Reshaping a minibinder against a bacterial HD domain

A histidine on a target loop stands out at this site, offering both a ring to pack against and polar atoms for hydrogen bonds. The target is a bacterial HD domain-containing protein, and its partner is a 64-residue minibinder. All structures and binding outcomes described here come from computation, not from measurement.

Target sequence: MKTTEFIGAAERQLHELASRMVAYNAGDPKRIQHLIKVHYFARMIGLAEHVDEATQLILEAAAIVHDIGIRICEQKYGVCDGKHQEQEGPAEARKLLTDMGTFSEAQIERICWLVGHHHTYDSITGIDYQILVEADFLVNIYEDNLPADAIRKVREKIFKTSAGRALLETMFGVEKQ

Starting binder sequence: NFADKLRELIDRMKNAKSFEEAYRLYEEFRRENPIDPEDRYKLFRGAYVFLFVYFDDGRLREFF

In silico complex, binder last:
């Protein structure tokens, strides 16, 4: 497969997934803006880290759908915490990805696994998981207005990719130490 | 507003002497303050990340 064909097909696939997530979150502009930002940061980091094409697609798809469980958790439980999201998110992601019909079963399995683990930080394995967590933090640091000392600790404990660390430092003015 | 209250909560949690005390402050805040649905997840995530970053109890998942 030529690179131009892959880029075209994969981009259309991700674009449709993002469009479905916009519809899924109708009326919730903060959640829509969040997923778009996390997706683009995941793309930026993955490209800069030279992630292979198959893994990059999984990473970007996972970034688009990673918070899919929040709405149903709030509807079912009145609160959305990590346990509830882990219970509900993977099933919602599987339903949406299956309905699209353009992802393989192996891709769906990995994307759903990432959805269920994106708040588990003590055992990050795989470059897709690492980048997803980093991209989500870049957006959350801003949205949650974390103070500089917390940002430095997040950098130390969470950020491992060169590109993710560079983005963090550039965005928030945290000096290298 | 919610951003100011969240900042106050985080400051109180920073002065906690244990994971359990910090978690209790979060739970009290959640119970005592009306929170719009869109802010509930933000509160959860702010507290979760704070406890991970500052206390790293290894049991964070059990409480959330």
């Amino acid at each position: 497969m030529k690179t131009t064909e892959f880029i075209g097909a994969a981009e259309r696939q991700l674009h449709e997934l993002a469009s479905r997530m916009v519809a899924y979150n109708a009326g919730d502009p903060k959640r829509i803006q969040h997923l778009i930002k996390v997706h683009y940061f995941a793309r930026m980091i993955g490209l800069a880290e030279h992630v292979d094409e198959a893994t990059q697609l999984i990473l970007e798809a996972a970034a688009i759908v990673h918070d899919i469980g929040i709405r149903i958790c709030e509807q079912k439980y009145g609160v959305c915490d990590g346990k509830h999201q882990e219970q509900e998110g993977p099933a919602e992601a599987r339903k949406l990805l299956t309905d699209m019909g353009t992802f393989s079963e192996a891709q769906i399995e990995r994307i759903c696994w990432l959805v269920g683990h994106h708040h588990t930080y003590d055992s990050i394995t795989g470059i897709d998981y690492q980048i997803l967590v980093e991209a989500d933090f870049l957006v959350n640091i801003y949205e949650d207005n974390l103070p500089a000392d917390a940002i430095r600790k997040v950098r130390e404990k969470i950020f491992k990719t060169s590109a993710g660390r560079a983005l963090l430092e550039t965005m928030f003015g945290v000096e290298k130490q | 507003n919610f951003a100011d209250k969240l900042r106050e909560l985080i400051d109180r949690m920073k002065n906690a002497k244990s994971f359990e005390e910090a978690y209790r402050l979060y739970e009290e805040f959640r119970r005592e303050n009306p929170i719009d649905p869109e802010d509930r997840y933000k509160l959860f995530r702010g507290a979760y990340v704070f406890l991970f970053v500052y206390f790293d109890d290894g049991r964070l998942r059990e409480f959330f």

That histidine is target His119. The binder initially meets it with Tyr41 and Tyr48 on helix 3, which supplies most of the interface. Further contacts come from binder Arg45, which pairs with target Glu143 and Asp144, and binder Tyr54, which hydrogen-bonds to target Asp149 and the Ala150 backbone. Every swap below is in the binder, and each mutant is compared with the baseline, the best design up to that point.

1. The p.Pro37Phe mutant is predicted to bind about as tightly as the baseline. Pro37, on helix 3, only grazes target Glu74, whereas the phenylalanine lies against Ile70, Glu74, Gly78, Val79 and Cys80. Binder Glu38 gains a salt bridge to target Arg31, but binder Arg45 comes close to that same positive charge, and binder Tyr41 loses its hydrogen bond to His119. Gains and costs may cancel, and the baseline stays.

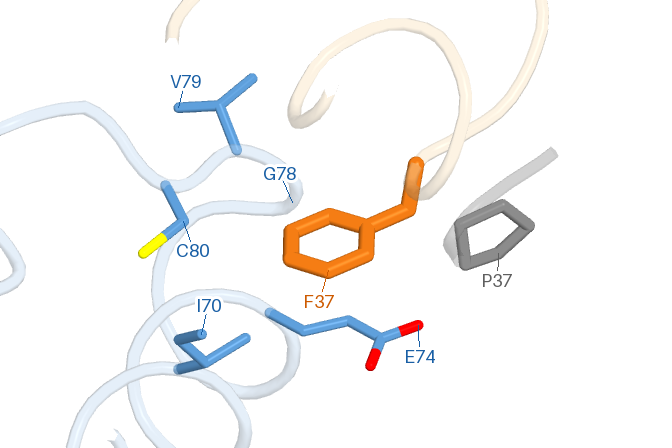
The p.Pro37Phe swap beside target Ile70, Glu74, Gly78, Val79 and Cys80, with the old side chain gray, the new one orange and target residues blue. Here and below, any dashes link polar atoms that lie close in one sampled model; a bond that most other predictions lack is treated as absent in the text.

2. The p.Arg61Gly swap is predicted to destabilize the complex. Arg61, on helix 4, forms a salt bridge with target Glu86, and the mutant has no reliable bound arrangement. Glycine removes the charge and tends to loosen helices, so either effect could be responsible. Arginine is kept.

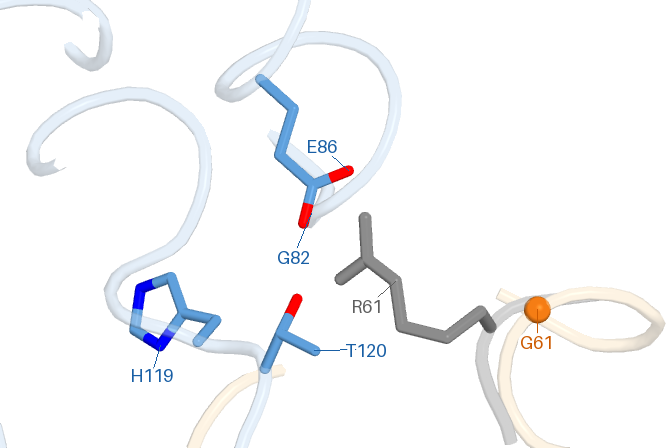
The p.Arg61Gly swap near target Glu86, His119 and Thr120.

3. With p.Lys14Tyr/p.Pro37Gly, the binder is predicted to bind much more weakly. Lys14, on helix 1, has no lasting target contact in the baseline, and Pro37 has very little, so lost contacts do not explain the result. The mutant cannot be placed on the target with confidence. Replacing rigid proline with flexible glycine might unsettle helix 3, but the swaps are not separated, and both are dropped.

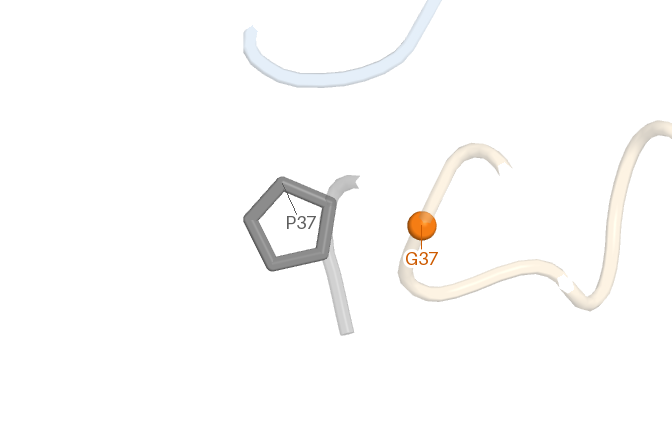
The p.Pro37Gly swap, with no target residue near enough to be drawn.

4. The p.Ala3Phe/p.Glu38Asp/p.Tyr48Gln mutant is predicted to destabilize the complex severely. Of the original residues, only Tyr48 steadily engages the target, packing against His119 and Tyr121 and hydrogen-bonding to the His119 backbone. Its ring is the visible loss, but with simultaneous swaps and no dependable model of the complex, Gln48 cannot be singled out. The baseline is unchanged.

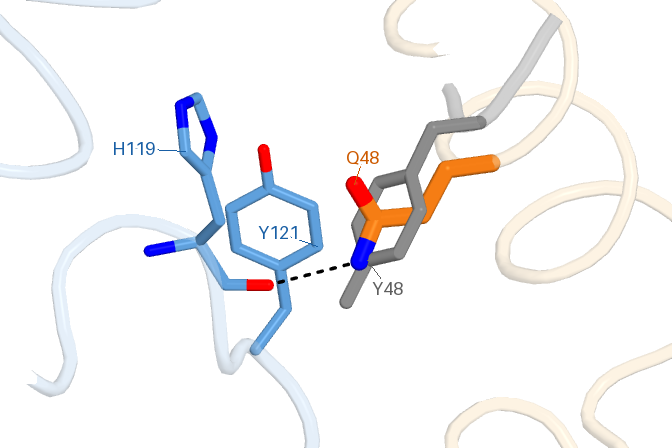
The p.Tyr48Gln swap next to target His119 and Tyr121.

5. The p.Pro37Phe/p.Val49Thr mutant is predicted to bind more tightly. Phe37 again covers the patch from target Ile70 to Cys80, with Glu38 pairing with Arg31 and Tyr41 giving up its bond to His119. Thr49, on helix 3, rests on target Phe137 just as valine does, while binder Arg40 and Val53 pick up packing on target Val79 and Val154, respectively. Since Phe37 alone makes little difference, threonine appears to tip the balance in this pairing, though its own contact does not show why. Both swaps enter the baseline.

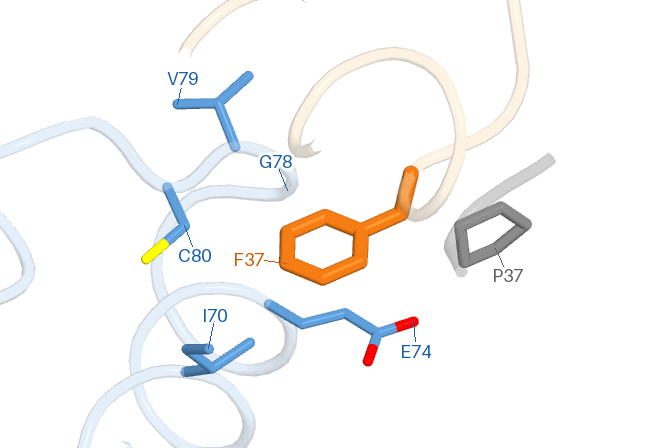
The p.Pro37Phe swap among target Ile70, Glu74, Gly78, Val79 and Cys80.

6. For p.Val53Tyr/p.Asp56Leu, the prediction is much weaker binding. Val53, on helix 3, fits against target Lys153 and Val154, and Asp56, in the following loop, forms a salt bridge with target Lys157. Tyrosine may be too bulky for the valine's space, and leucine cannot pair with a charge. No trustworthy complex emerges to distinguish these possibilities, and neither swap is retained.

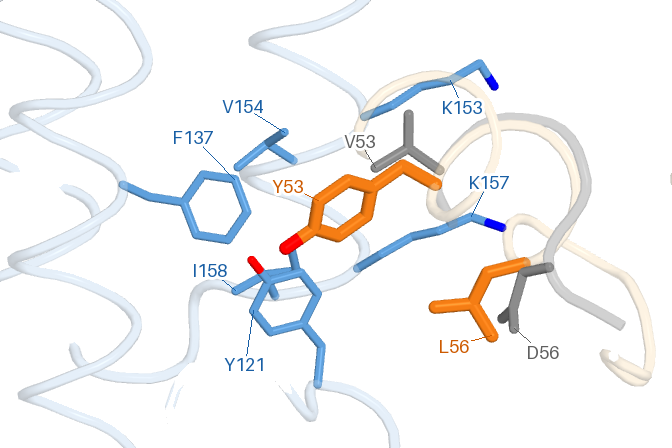
The p.Val53Tyr/p.Asp56Leu swaps laid onto the baseline's pose, near target Lys153, Val154 and Lys157.

7. The p.Phe44Trp swap is predicted to stabilize the complex. Phe44, on helix 3, lies over target Asp81 and Gly82. Tryptophan keeps those contacts and also reaches His119. Glycine leaves the target backbone exposed to a flat ring, and the broader indole probably covers this surface more fully. Trp44 joins the baseline.

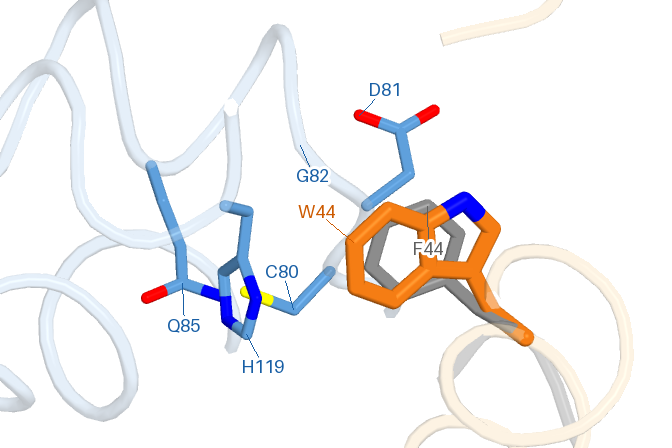
The p.Phe44Trp swap beside target Asp81, Gly82 and His119.

8. The p.Phe52Ile mutant is predicted to bind more weakly. Phe52, on helix 3, spans target Tyr121, Asp122 and Ile158, while isoleucine holds on to Tyr121 alone. Both side chains are hydrophobic, which suggests that reach and shape matter here. A hydrogen bond gained between binder Arg40 and the target Gly78 backbone does not make up the difference, so Phe52 stays.

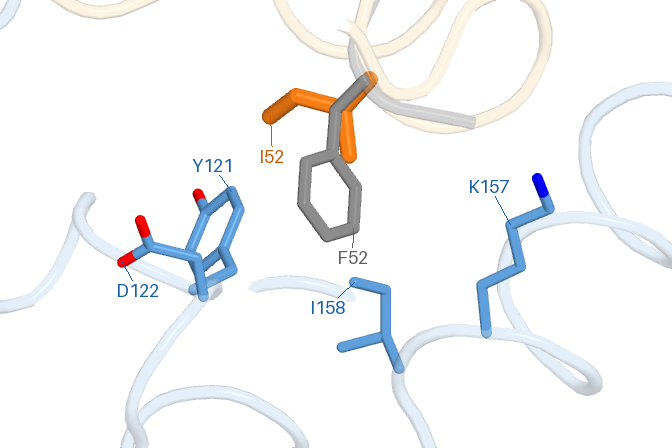
The p.Phe52Ile swap near target Tyr121, Asp122 and Ile158.

9. Together, p.Arg30Lys/p.Gly46Ala are predicted to stabilize the complex. Binder position 30, on helix 2, makes no persistent target contact with either residue. On helix 3, Gly46 just brushes target Asp144, and alanine's methyl group turns this into real packing. Alanine also favors a helix more than glycine does. That makes it the likelier contributor, although it is not tested alone. Both swaps are carried forward.

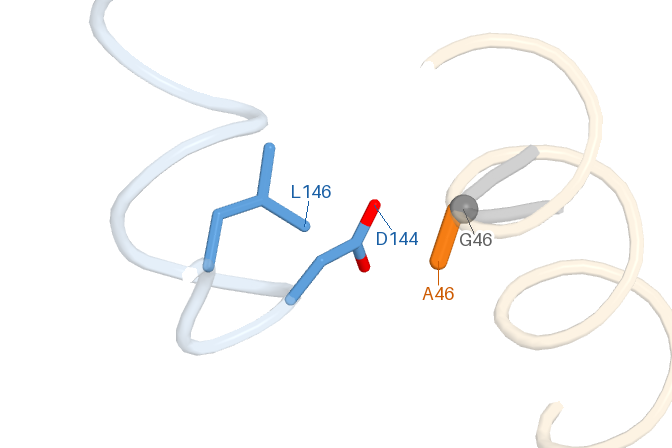
The p.Gly46Ala swap next to target Asp144 and Leu146.

10. The p.Ala3Phe/p.Phe64Gln mutant is predicted to bind more weakly. On helix 1, Phe3 reaches target Asn145, where alanine makes no steady contact. At the binder's C-terminus, Phe64 only skims target Asp81 and Lys83, whereas Gln64 packs against Gly82 and Lys83 and hydrogen-bonds to the Lys83 backbone. These added contacts do not account for the outcome, a reminder that a larger interface need not be a better one. The pair is discarded.

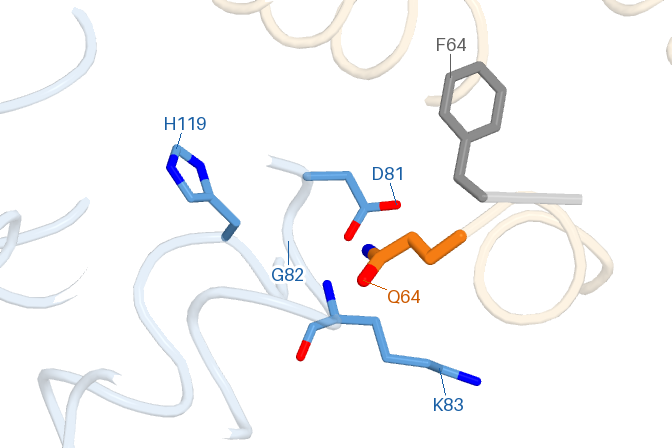
The p.Phe64Gln swap near target Asp81, Gly82 and Lys83.

11. The p.Lys42Ile/p.Tyr48Gln/p.Phe50Tyr mutant is predicted to leave the stability of the complex essentially unchanged. All these positions lie on helix 3. Ile42 trades lysine's hydrogen bond to the target Glu143 backbone for packing on Asp144, and Tyr50 gains a contact with target Ala150. Gln48 preserves both the bond to the His119 backbone and the packing on Tyr121. A ring at position 48 is therefore dispensable in this setting, which cautions against blaming Gln48 alone for mutant 4. The baseline stands.

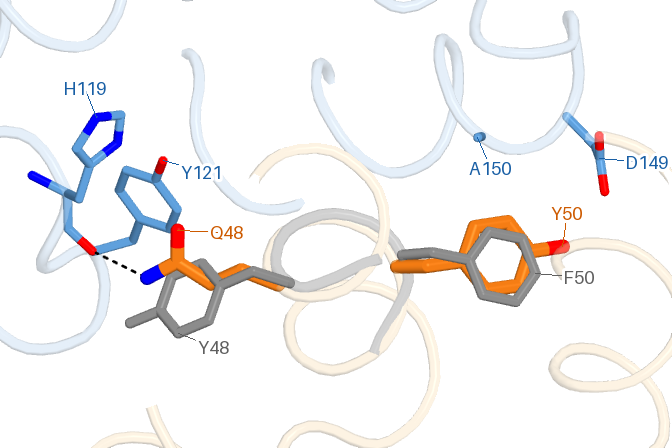
The p.Tyr48Gln/p.Phe50Tyr swaps with target His119, Tyr121, Asp149 and Ala150.

12. The p.Glu38Tyr/p.Tyr41Gln swaps are predicted to destabilize the complex. Tyr38 still touches target Lys30 but cannot replace glutamate's salt bridge to Arg31. One helical turn along, Gln41 still touches target Ile70 but loses tyrosine's packing on Cys80 and its hydrogen bond to Gln85. Either loss could matter, and both original residues remain.

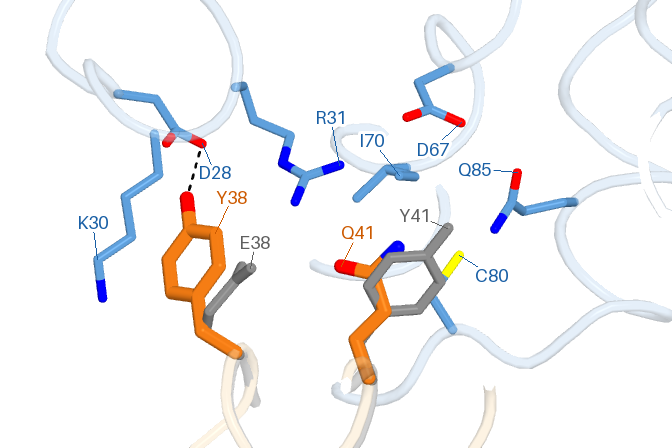
The p.Glu38Tyr/p.Tyr41Gln swaps near target Lys30, Arg31, Ile70, Cys80 and Gln85.

13. With p.Phe37Pro/p.Lys42Arg, the binder is predicted to bind more weakly. Restoring proline shrinks the broad contact at position 37 to target Glu74 alone. Arg42 keeps the bond to the target Glu143 backbone and adds a salt bridge with Asp144, and binder Tyr41 regains its bond to His119. The lost ring plausibly outweighs these polar gains, though a cost from arginine cannot be excluded. Neither swap is adopted.

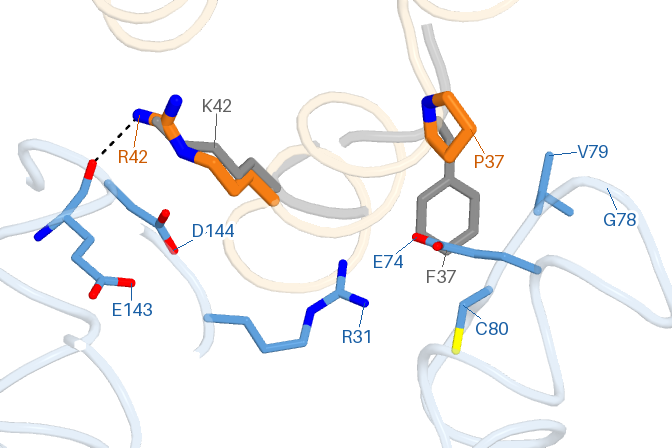
The p.Phe37Pro/p.Lys42Arg swaps with target Glu74, Val79, Cys80, Glu143 and Asp144.

14. The p.Phe37Tyr swap is predicted to destabilize the complex greatly. Tyrosine hydrogen-bonds to the target Gly78 backbone and still touches Glu74, but it leaves Ile70, Val79 and Cys80. The salt bridge from binder Glu38 to target Arg31 also disappears, while Tyr41 bonds to His119 again. The added hydroxyl seems to shift the ring off the nonpolar patch and disturb its neighbors. Phe37 is retained.

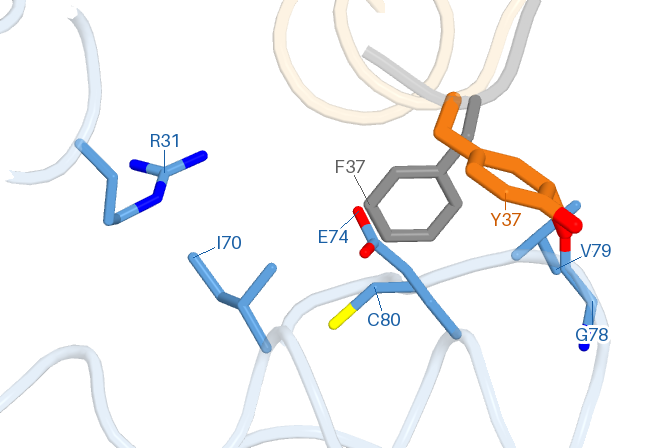
The p.Phe37Tyr swap beside target Ile70, Glu74, Gly78, Val79 and Cys80.

15. The p.Ile10Leu/p.Lys42Ile/p.Glu62Asp mutant is predicted to bind more tightly. Ile42 again exchanges the bond to the Glu143 backbone for packing on Asp144. On helix 1, Leu10 gives up isoleucine's contact with target Pro147, while binder Phe50 now settles against Pro147 and Ala150. Position 62, on helix 4, only grazes target Lys83 either way. Repacking may explain the gain, but no single swap can claim it, especially as Ile42 also appears in the neutral mutant 11. All are kept.

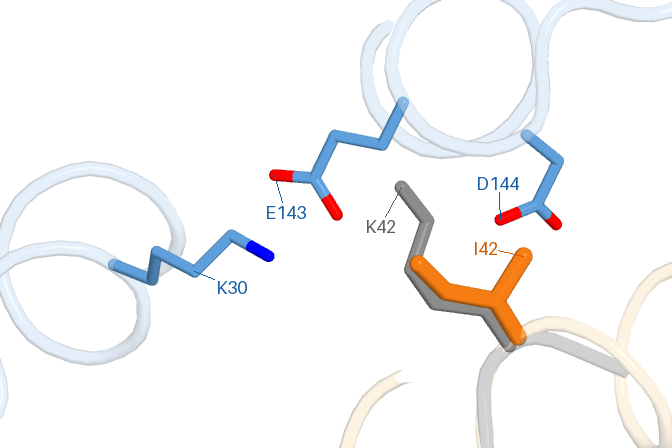
The p.Lys42Ile swap near target Lys30, Glu143 and Asp144.

Mutant 15 is the best design overall. It carries p.Ile10Leu/p.Arg30Lys/p.Pro37Phe/p.Lys42Ile/p.Phe44Trp/p.Gly46Ala/p.Val49Thr/p.Glu62Asp and is predicted to bind far more tightly than the starting binder, with a confidently modelled interface.

Final binder sequence: NFADKLRELLDRMKNAKSFEEAYRLYEEFKRENPIDFEDRYILWRAAYTFLFVYFDDGRLRDFF

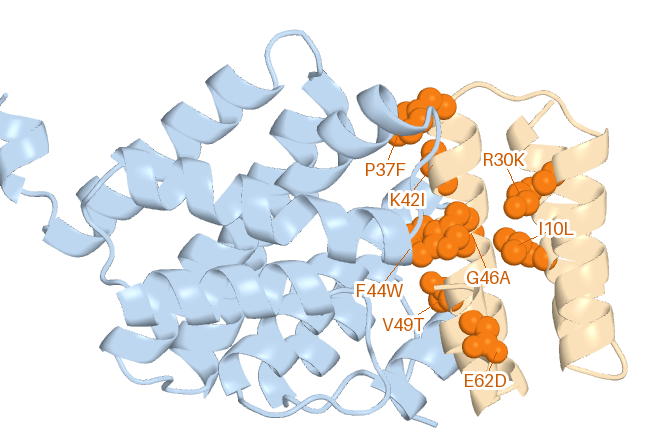
The whole final complex, with the target pale blue, the binder pale orange and the side chains that differ from the start as orange spheres.

Against this target, the predictions favor a helix 3 that presents well-fitted aromatic rings: Phe37 on the patch formed by target Ile70, Val79 and Cys80, Trp44 over Gly82 and His119, and Phe52 between Tyr121 and Ile158. Binder Tyr41 adds packing and a bond to target Gln85, while position 48 bonds to the His119 backbone, a role that tyrosine or, in one combination, glutamine can fill. Between the rings, the favored designs use compact side chains: Ile42 and Ala46 against target Asp144, Thr49 against Phe137, and Val53 against Lys153 and Val154.

They also keep polar partners matched, with binder Glu38 at target Arg31, Arg45 at Glu143 and Asp144, and Tyr54 at Asp149, although these positions are not tested singly. Arg61 is preferred to glycine, and in the final model it bonds to target Thr120 instead of pairing with Glu86. The predictions argue against tyrosine at 37, isoleucine at 52, and combining bulk at 53 with loss of the acid at 56. They also warn against assuming that a new hydrogen bond will repay lost packing.